The target is an aldehyde dehydrogenase from Beijerinckiaceae, or possibly one domain of it: MAEKRVVDEGNQDDMGRILGYYVYADTEIWFEDDKVSRKDGPAVITPDGVERYYVNGKEITVEVRDFFAEHRWNPKKALSTPEKVAAFQEKFCK

The starting design is a 93-residue helical minibinder: HLSEEERKAIKEQIIKYSRKKIIAEDNVIFLKRMKKEFQRMIKEYEAQGPEKYRNEIKQLKEDIKEIDEFVAYNEALIKELEELIAALRKMLQ

Predicted structure:
């Protein structure tokens, strides 16, 4: 089971404040053991809503977005049902 | 060779550096979007009157230069973190 870890990096405050953007807070990252990984949703969600996909430590965001498009799944609801999660896992999580 | 305590500590370091790397990657994405928006704003000001908006255009160009510097910093950090993570993972093999 992937473990969610909220990013709290004090050093990011300087970059966000310089540019008026708040990057360090509330980035959500899922880990399975020591690898960035999530098998039922995006493994990285930024404060501005960018979603990135990882399985077993490898970023597969482009491949996942292509998979959603091939299936004509709405990216916002793509992994909303057990059937869609199972298809995702069959494709990416062997 | 490694004790369970040592393995746990190495895994926590990998997690720590992976978090830093992902944040740096997201910073690059954000910074490149800001640069594109500032470039669009410069073109809009130039179309309305480059002498009238000279100070605004100058500030945006300086901001883009600062953005380029932050992108370079984050890209170098990503590369360094990738090397550190790979070395730590090798210790766990």

The site combines strands and loops. Target I29, F31, V36 and V44 form a hydrophobic patch, with charged groups around it, including R5, D33, D34 and R52. A target loop from D13 to Y24 offers further nonpolar side chains. The binder lays its first helix across this surface, and its second helix adds contacts.

All structures and effects on binding here are predictions, presumably reasonable, but not measurements. Each trial modifies the reference, the best design so far, and is compared with it. Substitutions always refer to the binder.

## Trial 1: I22V+F70I

Binder I22 rests on target I29, V36 and V44, while F70, in the second helix, lies against target I18. The variant is predicted to bind more weakly, and the starting design remains the reference. No reliable pose emerges. Both side chains shrink, so poorer hydrophobic packing is a plausible cause, though either could be responsible.

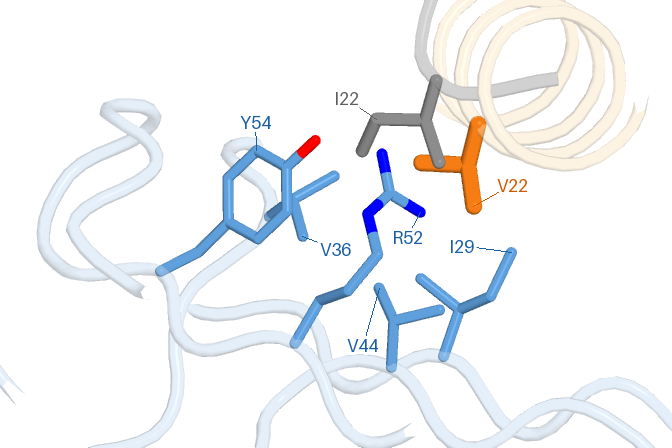
I22V near target I29, V36 and V44, with the old side chain gray, the new one orange and target residues blue. The close-ups each come from a single predicted structure, whose polar contacts are dashed; some don't hold up in repeat predictions, and the text doesn't count them.

## Trial 2: K20R+F30W+L31W

In the first helix, K20 grazes target E9, F30 meets target Y21, and L31 meets target L19. Together the substitutions are predicted to be very damaging, and they are dropped. The binder's placement becomes uncertain. Adjacent tryptophans may be too bulky to fit against the target loop.

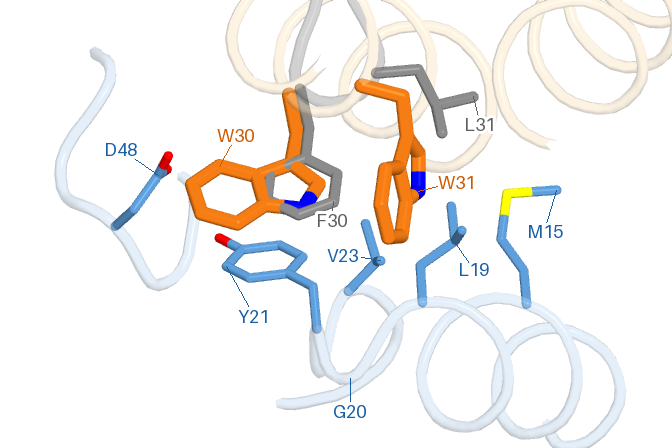
F30W and L31W near target L19 and Y21, with the variant laid onto the earlier pose.

## Trial 3: K11M+I14V+E25F

Binder K11 forms a salt bridge with target D33 and, like I14, lies against target D34. E25 pairs with target R52 and hydrogen-bonds to target Y54. This variant is predicted to bind much more weakly and is discarded. Its position cannot be modelled with confidence, but neither methionine nor phenylalanine can form a salt bridge, which probably matters at these charged edges.

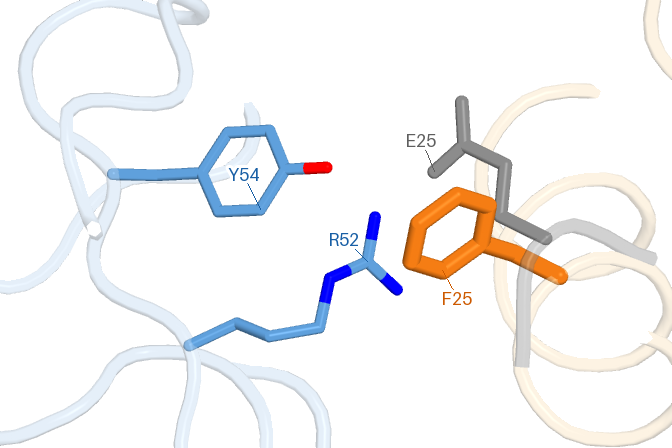
E25F near target R52 and Y54, with the variant laid onto the earlier pose.

## Trial 4: S18T+N74L

Binder S18 sits on target F31, whereas N74, in the second helix, has no lasting contact with the target. The pair is predicted to be helpful and becomes the reference.

T18 stays on target F31, and L74 still makes no consistent contact. Binder D26 now packs against target R52, while binder R33 loses its salt bridge to target D48. Threonine's extra methyl may suit the aromatic ring, and leucine favors a helix more than asparagine does, but their contributions cannot be separated.

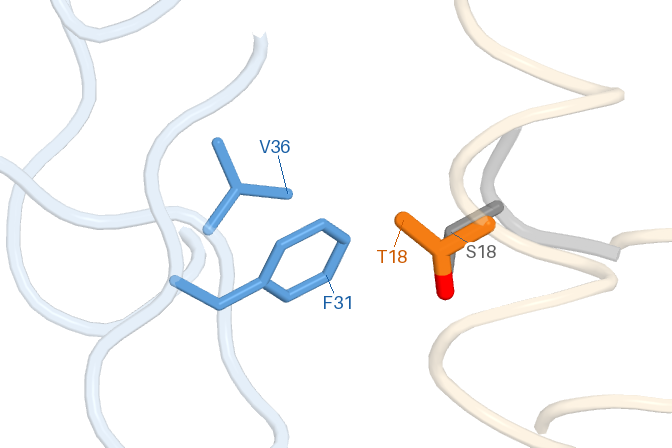
S18T beside target F31 and V36.

## Trial 5: E66R+L77F+R89Y

All three positions are in the second helix. E66 brushes target R17 and I18, L77 makes no regular contact, and R89 holds target D34 through a salt bridge and a hydrogen bond to its backbone. The set is predicted to be very harmful and is not kept. No dependable pose results. Tyrosine removes the charge that complements target D34, and R66 might also repel target R17.

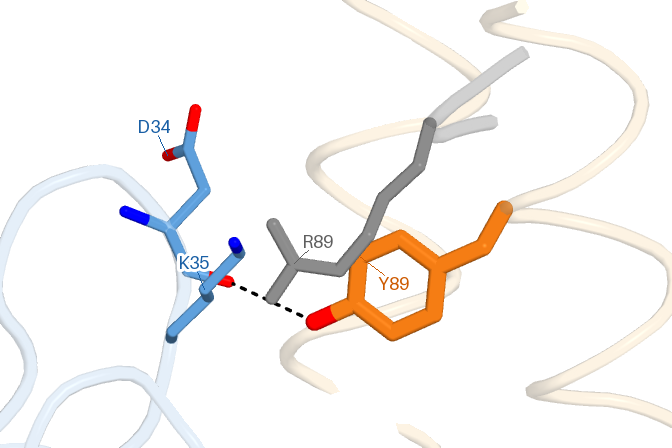
R89Y beside target D34 and K35.

## Trial 6: L31I+R89Y

Binder L31 only skims target L19 in the reference, and R89 is paired with target D34. Binding is predicted to be much weaker, so the reference stands. The arrangement of the complex is unresolved. R89Y is shared with the previous trial, which casts suspicion on it without isolating it.

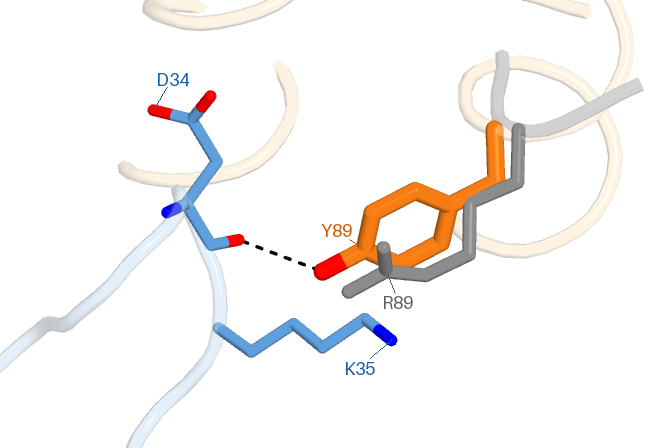
R89Y next to target D34 and K35.

## Trial 7: I22E+R89H

Binder I22 covers target I29, V36 and V44, and R89 engages target D34. The combination is predicted to be severely damaging and is set aside. With no trustworthy pose, the explanation rests on chemistry: glutamate is costly to bury among nonpolar groups, and histidine is shorter than arginine and mostly uncharged.

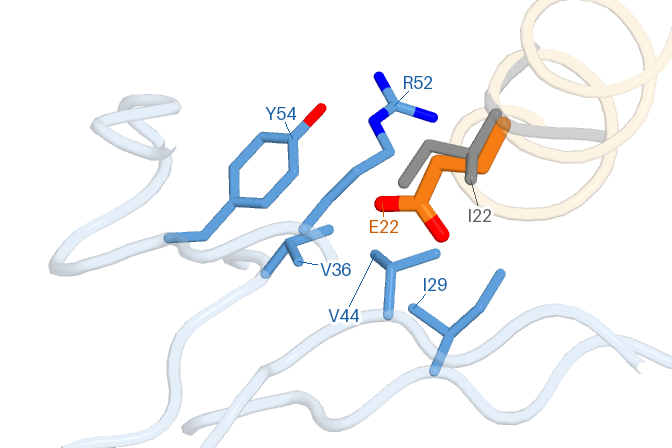
I22E near target I29, V36 and V44, with the variant laid onto the earlier pose.

## Trial 8: I14E+R89K

Both old residues meet target D34, I14 only lightly and R89 through polar bonds. The variant is predicted to bind far more weakly and is rejected. Its docking is uncertain. Lysine keeps the positive charge but may not reproduce arginine's hydrogen bonding. Alternatively, E14 may repel target D34, so lysine is not cleanly tested.

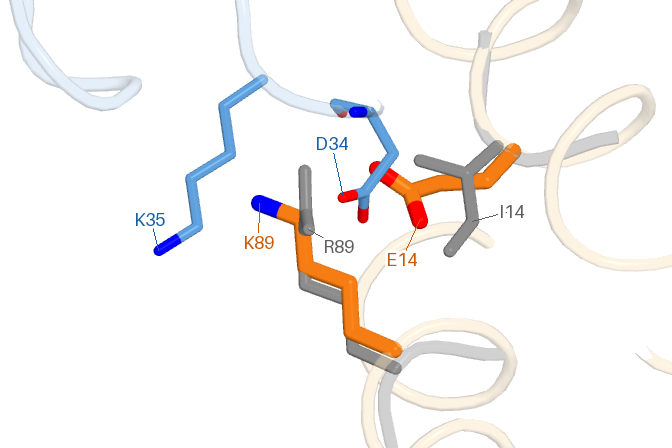
R89K and I14E near target D34 and K35, with the variant laid onto the earlier pose.

## Trial 9: K11I+R33K

Binder K11 lies along target D33 and D34, pairing with the former, while binder R33 has no persistent contact in this reference. These substitutions are predicted to be very harmful, and neither is retained. The binder finds no well-defined position. Since R33K conserves charge, the likelier cause is the loss of lysine beside the target's aspartates, as in trial 3.

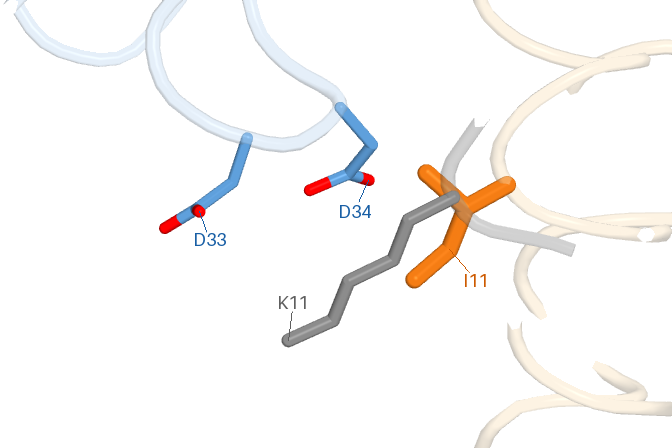
K11I beside target D33 and D34.

## Trial 10: L77F+R89M

Binder L77 makes no stable contact, and R89 bonds to target D34. Much weaker binding is predicted, leaving the reference in place. The modelled pose is unreliable. Methionine is long and flexible like arginine but lacks its charge and hydrogen-bond donors. L77F, also present in trial 5, could share the blame.

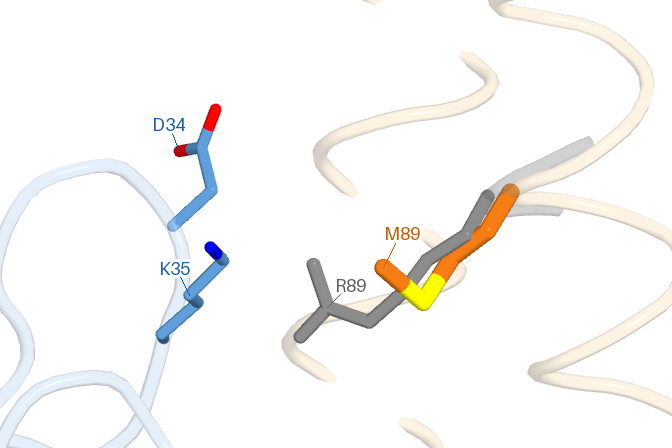
R89M beside target D34 and K35.

## Trial 11: I23Q+E25Q+F30N

In the reference, I23 just reaches target T27, E25 pairs with target R52, and F30 rests on target V23. The variant is predicted to bind more weakly and is not adopted.

Q23 gains a hydrogen bond to the backbone of target A25, but Q25 only grazes target R52 and Y54, and N30 loses regular contact. Binder D26 also stops packing on target R52. The new bond apparently cannot repay the lost salt bridge and packing.

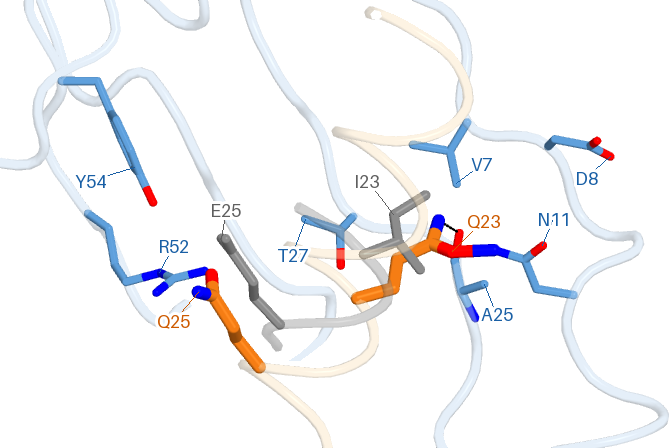
I23Q and E25Q with target A25, T27, R52 and Y54.

## Trial 12: E25L+E66Q+E80D

Binder E25 forms its salt bridge with target R52, E66 lightly touches target R17 and I18, and E80 has no steady partner. The set is predicted to be harmful, so the reference is unchanged.

Q66 now packs on target L19, and binder M34 on target Y21. However, L25 and D80 have no consistent contact, and D26 again loses its packing on target R52. As in trial 11, giving up the acid at position 25 is a likely cost.

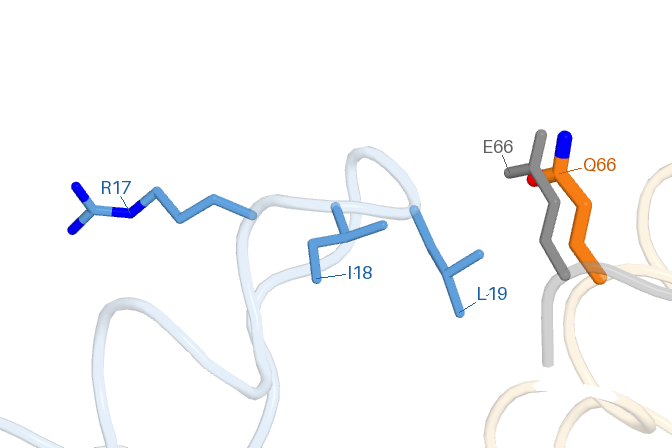
E66Q near target R17, I18 and L19.

## Trial 13: R19I+V28I+K79E

Binder R19 lies on target I29, and in the starting design it was also close to the like charge of target R5. V28 and K79 have no sustained contact. This variant is predicted to bind much more tightly and becomes the reference.

The pose shifts, and I19 packs on target V7, I29 and F31. Binder E25 gains packing on target R52, while D26 loses that packing but gains a backbone hydrogen bond with target Y24. I28 and E79 still lack regular contacts. Isoleucine probably suits this nonpolar patch better than a charged arginine, although indirect help from the other substitutions cannot be excluded.

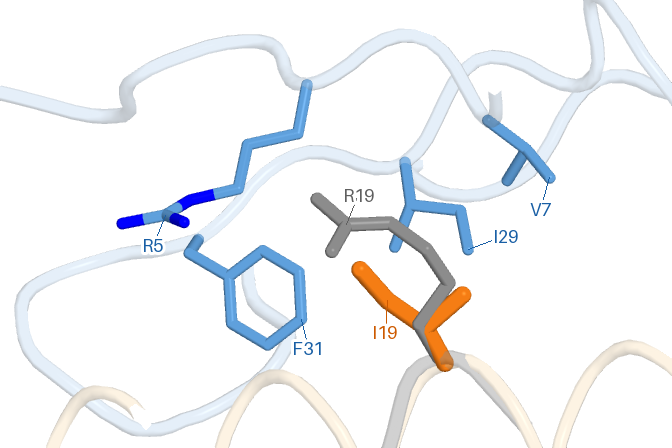
R19I with target R5, V7, I29 and F31, with the old binder laid onto the new pose.

## Trial 14: E66F+R89E

In the new reference, E66 has no lasting contact, while R89 bonds to target D34 and packs on target K35. The pair is predicted to be highly damaging and is dropped.

F66 reaches target I18 and L19, but E89 disengages and the pose moves. Binder K11 loses target D33, and T18 loses target F31. Reversing the charge beside target D34 plausibly loosens this whole end of the interface.

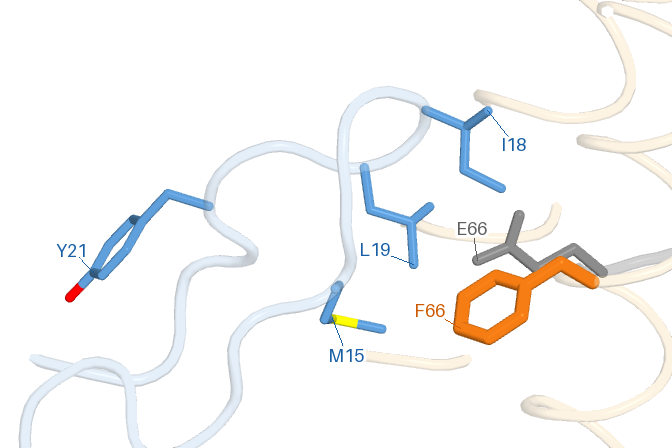
E66F near target M15, I18, L19 and Y21.

## Trial 15: I19V+E25K

Binder I19 spans target V7, I29 and F31, while E25 pairs with target R52 despite lying near the like charge of target E59. The variant is predicted to bind much more weakly, and the reference stays.

V19 keeps target I29 and F31 but no longer reaches V7, and K25 merely brushes target R52. Binder I23 also loses target V7, and D26 loses target T46. Both reduced packing and a positive charge facing arginine may contribute.

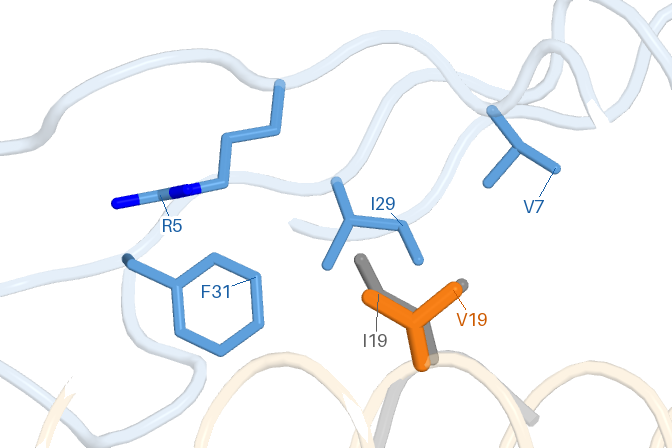
I19V with target R5, V7, I29 and F31.

## Trial 16: K20Y+F70D+Y73M

Binder K20 lies on target D13 and L19, and F70 on target I18, G20 and Y21. Y73 packs on target I18 and hydrogen-bonds to its backbone. The combination is predicted to be tolerated, with about the same binding, and does not replace the reference.

Y20 hydrogen-bonds to target D13 and packs on target D13, M15, G16 and L19. D70 only skims target Y22, and M73 scarcely meets target I18. Gains at position 20 may offset the losses, or these loop contacts may simply matter little.

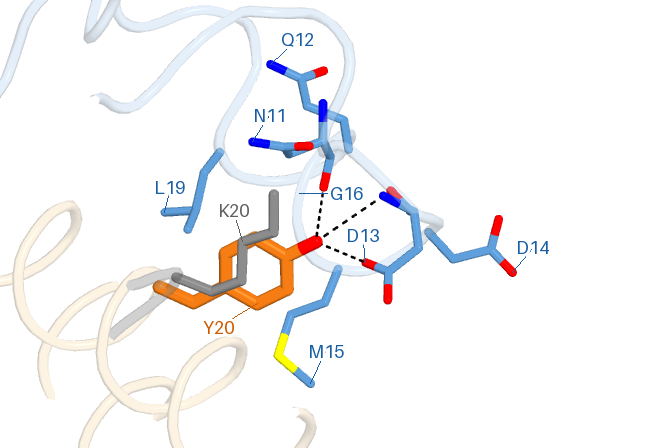
K20Y near target D13, M15, G16 and L19.

## Trial 17: A24M+L81F+L84G

Binder A24 grazes target L19, L81 grazes target R17, and L84 has no regular contact. The substitutions are predicted to be harmless but bring no clear gain, so they are not carried forward.

M24 packs on target M15, while F81 and G84 make no steady contact. Binder K20 gains a salt bridge to target D14 and F70 gains packing on target L19, but D26 loses its backbone hydrogen bond with target Y24, and N27 its packing there. The loop seems to accept one set of contacts in exchange for another.

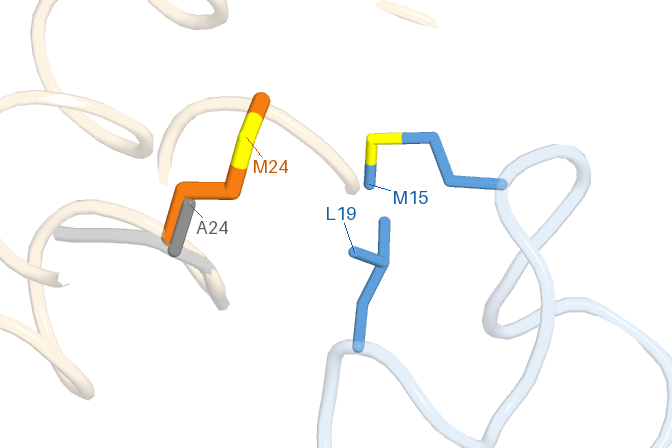
A24M beside target M15 and L19.

## Trial 18: I15Y+R89D

Binder I15 sits against target R5, F31 and D34, and R89 holds target D34 and K35. Far weaker binding is predicted, and the variant is discarded.

Y15 keeps the packing and adds a hydrogen bond to target D34, but D89 makes no stable contact. Binder K11 switches its salt bridge from target D33 to D34, and D26 loses its backbone bond with target Y24. The resemblance to trial 14 points to the acid at position 89, though tyrosine's bulk may also contribute.

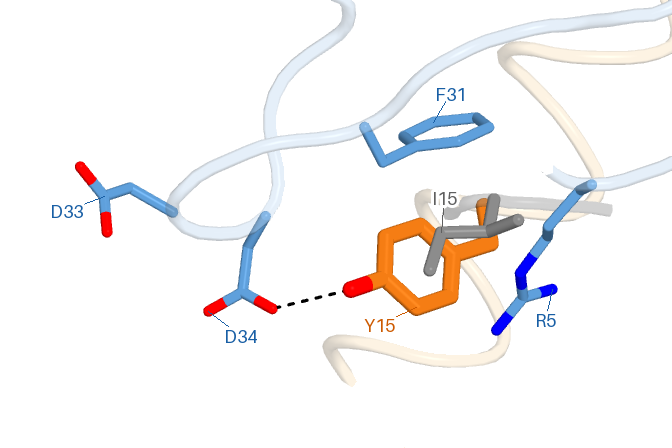
I15Y with target R5, F31, D33 and D34.

## What the predictions favor

The best design comes from trial 13 and carries S18T+R19I+V28I+N74L+K79E. Its interface is modelled with confidence, and it is predicted to bind much more tightly than the starting design. Its sequence is: HLSEEERKAIKEQIIKYTIKKIIAEDNIIFLKRMKKEFQRMIKEYEAQGPEKYRNEIKQLKEDIKEIDEFVAYLEALIEELEELIAALRKMLQ

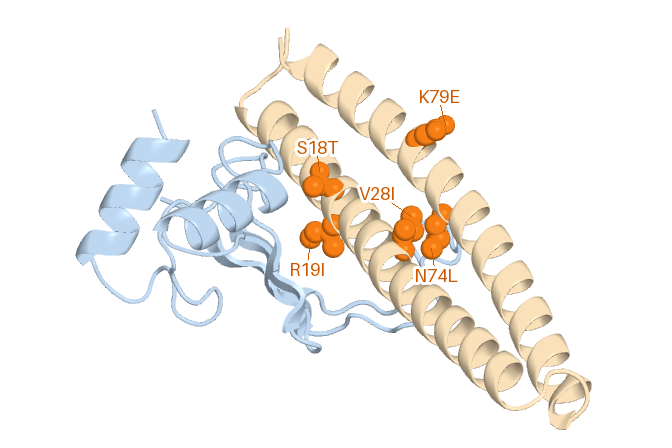
The final complex, with the target pale blue, the binder pale orange and the side chains that differ from the start as orange spheres.

The predictions favor a nonpolar center on the first helix. Binder I15, T18 and I19 cover target F31, I19 and I23 reach target V7, and I22 rests on target I29, V36 and V44. Isoleucine appears well suited to positions 19 and 22, where variants with valine or a charged residue fare worse.

Around this center, they favor complementary charges: binder K11 for target D33, R89 for target D34, and E25, alongside D26, for target R52. Every variant replacing K11, E25 or R89 is predicted to bind more weakly, although each also carries other substitutions.

Contacts with the target loop from D13 to Y24, made by binder K20, N27, F30, L31 and the second helix, look more adaptable, with changes at positions 20, 24, 70 and 73 tolerated in combination. The things to avoid are paired tryptophans at 30 and 31, charge in the hydrophobic center, and the loss of a flanking salt bridge in exchange for extra packing elsewhere.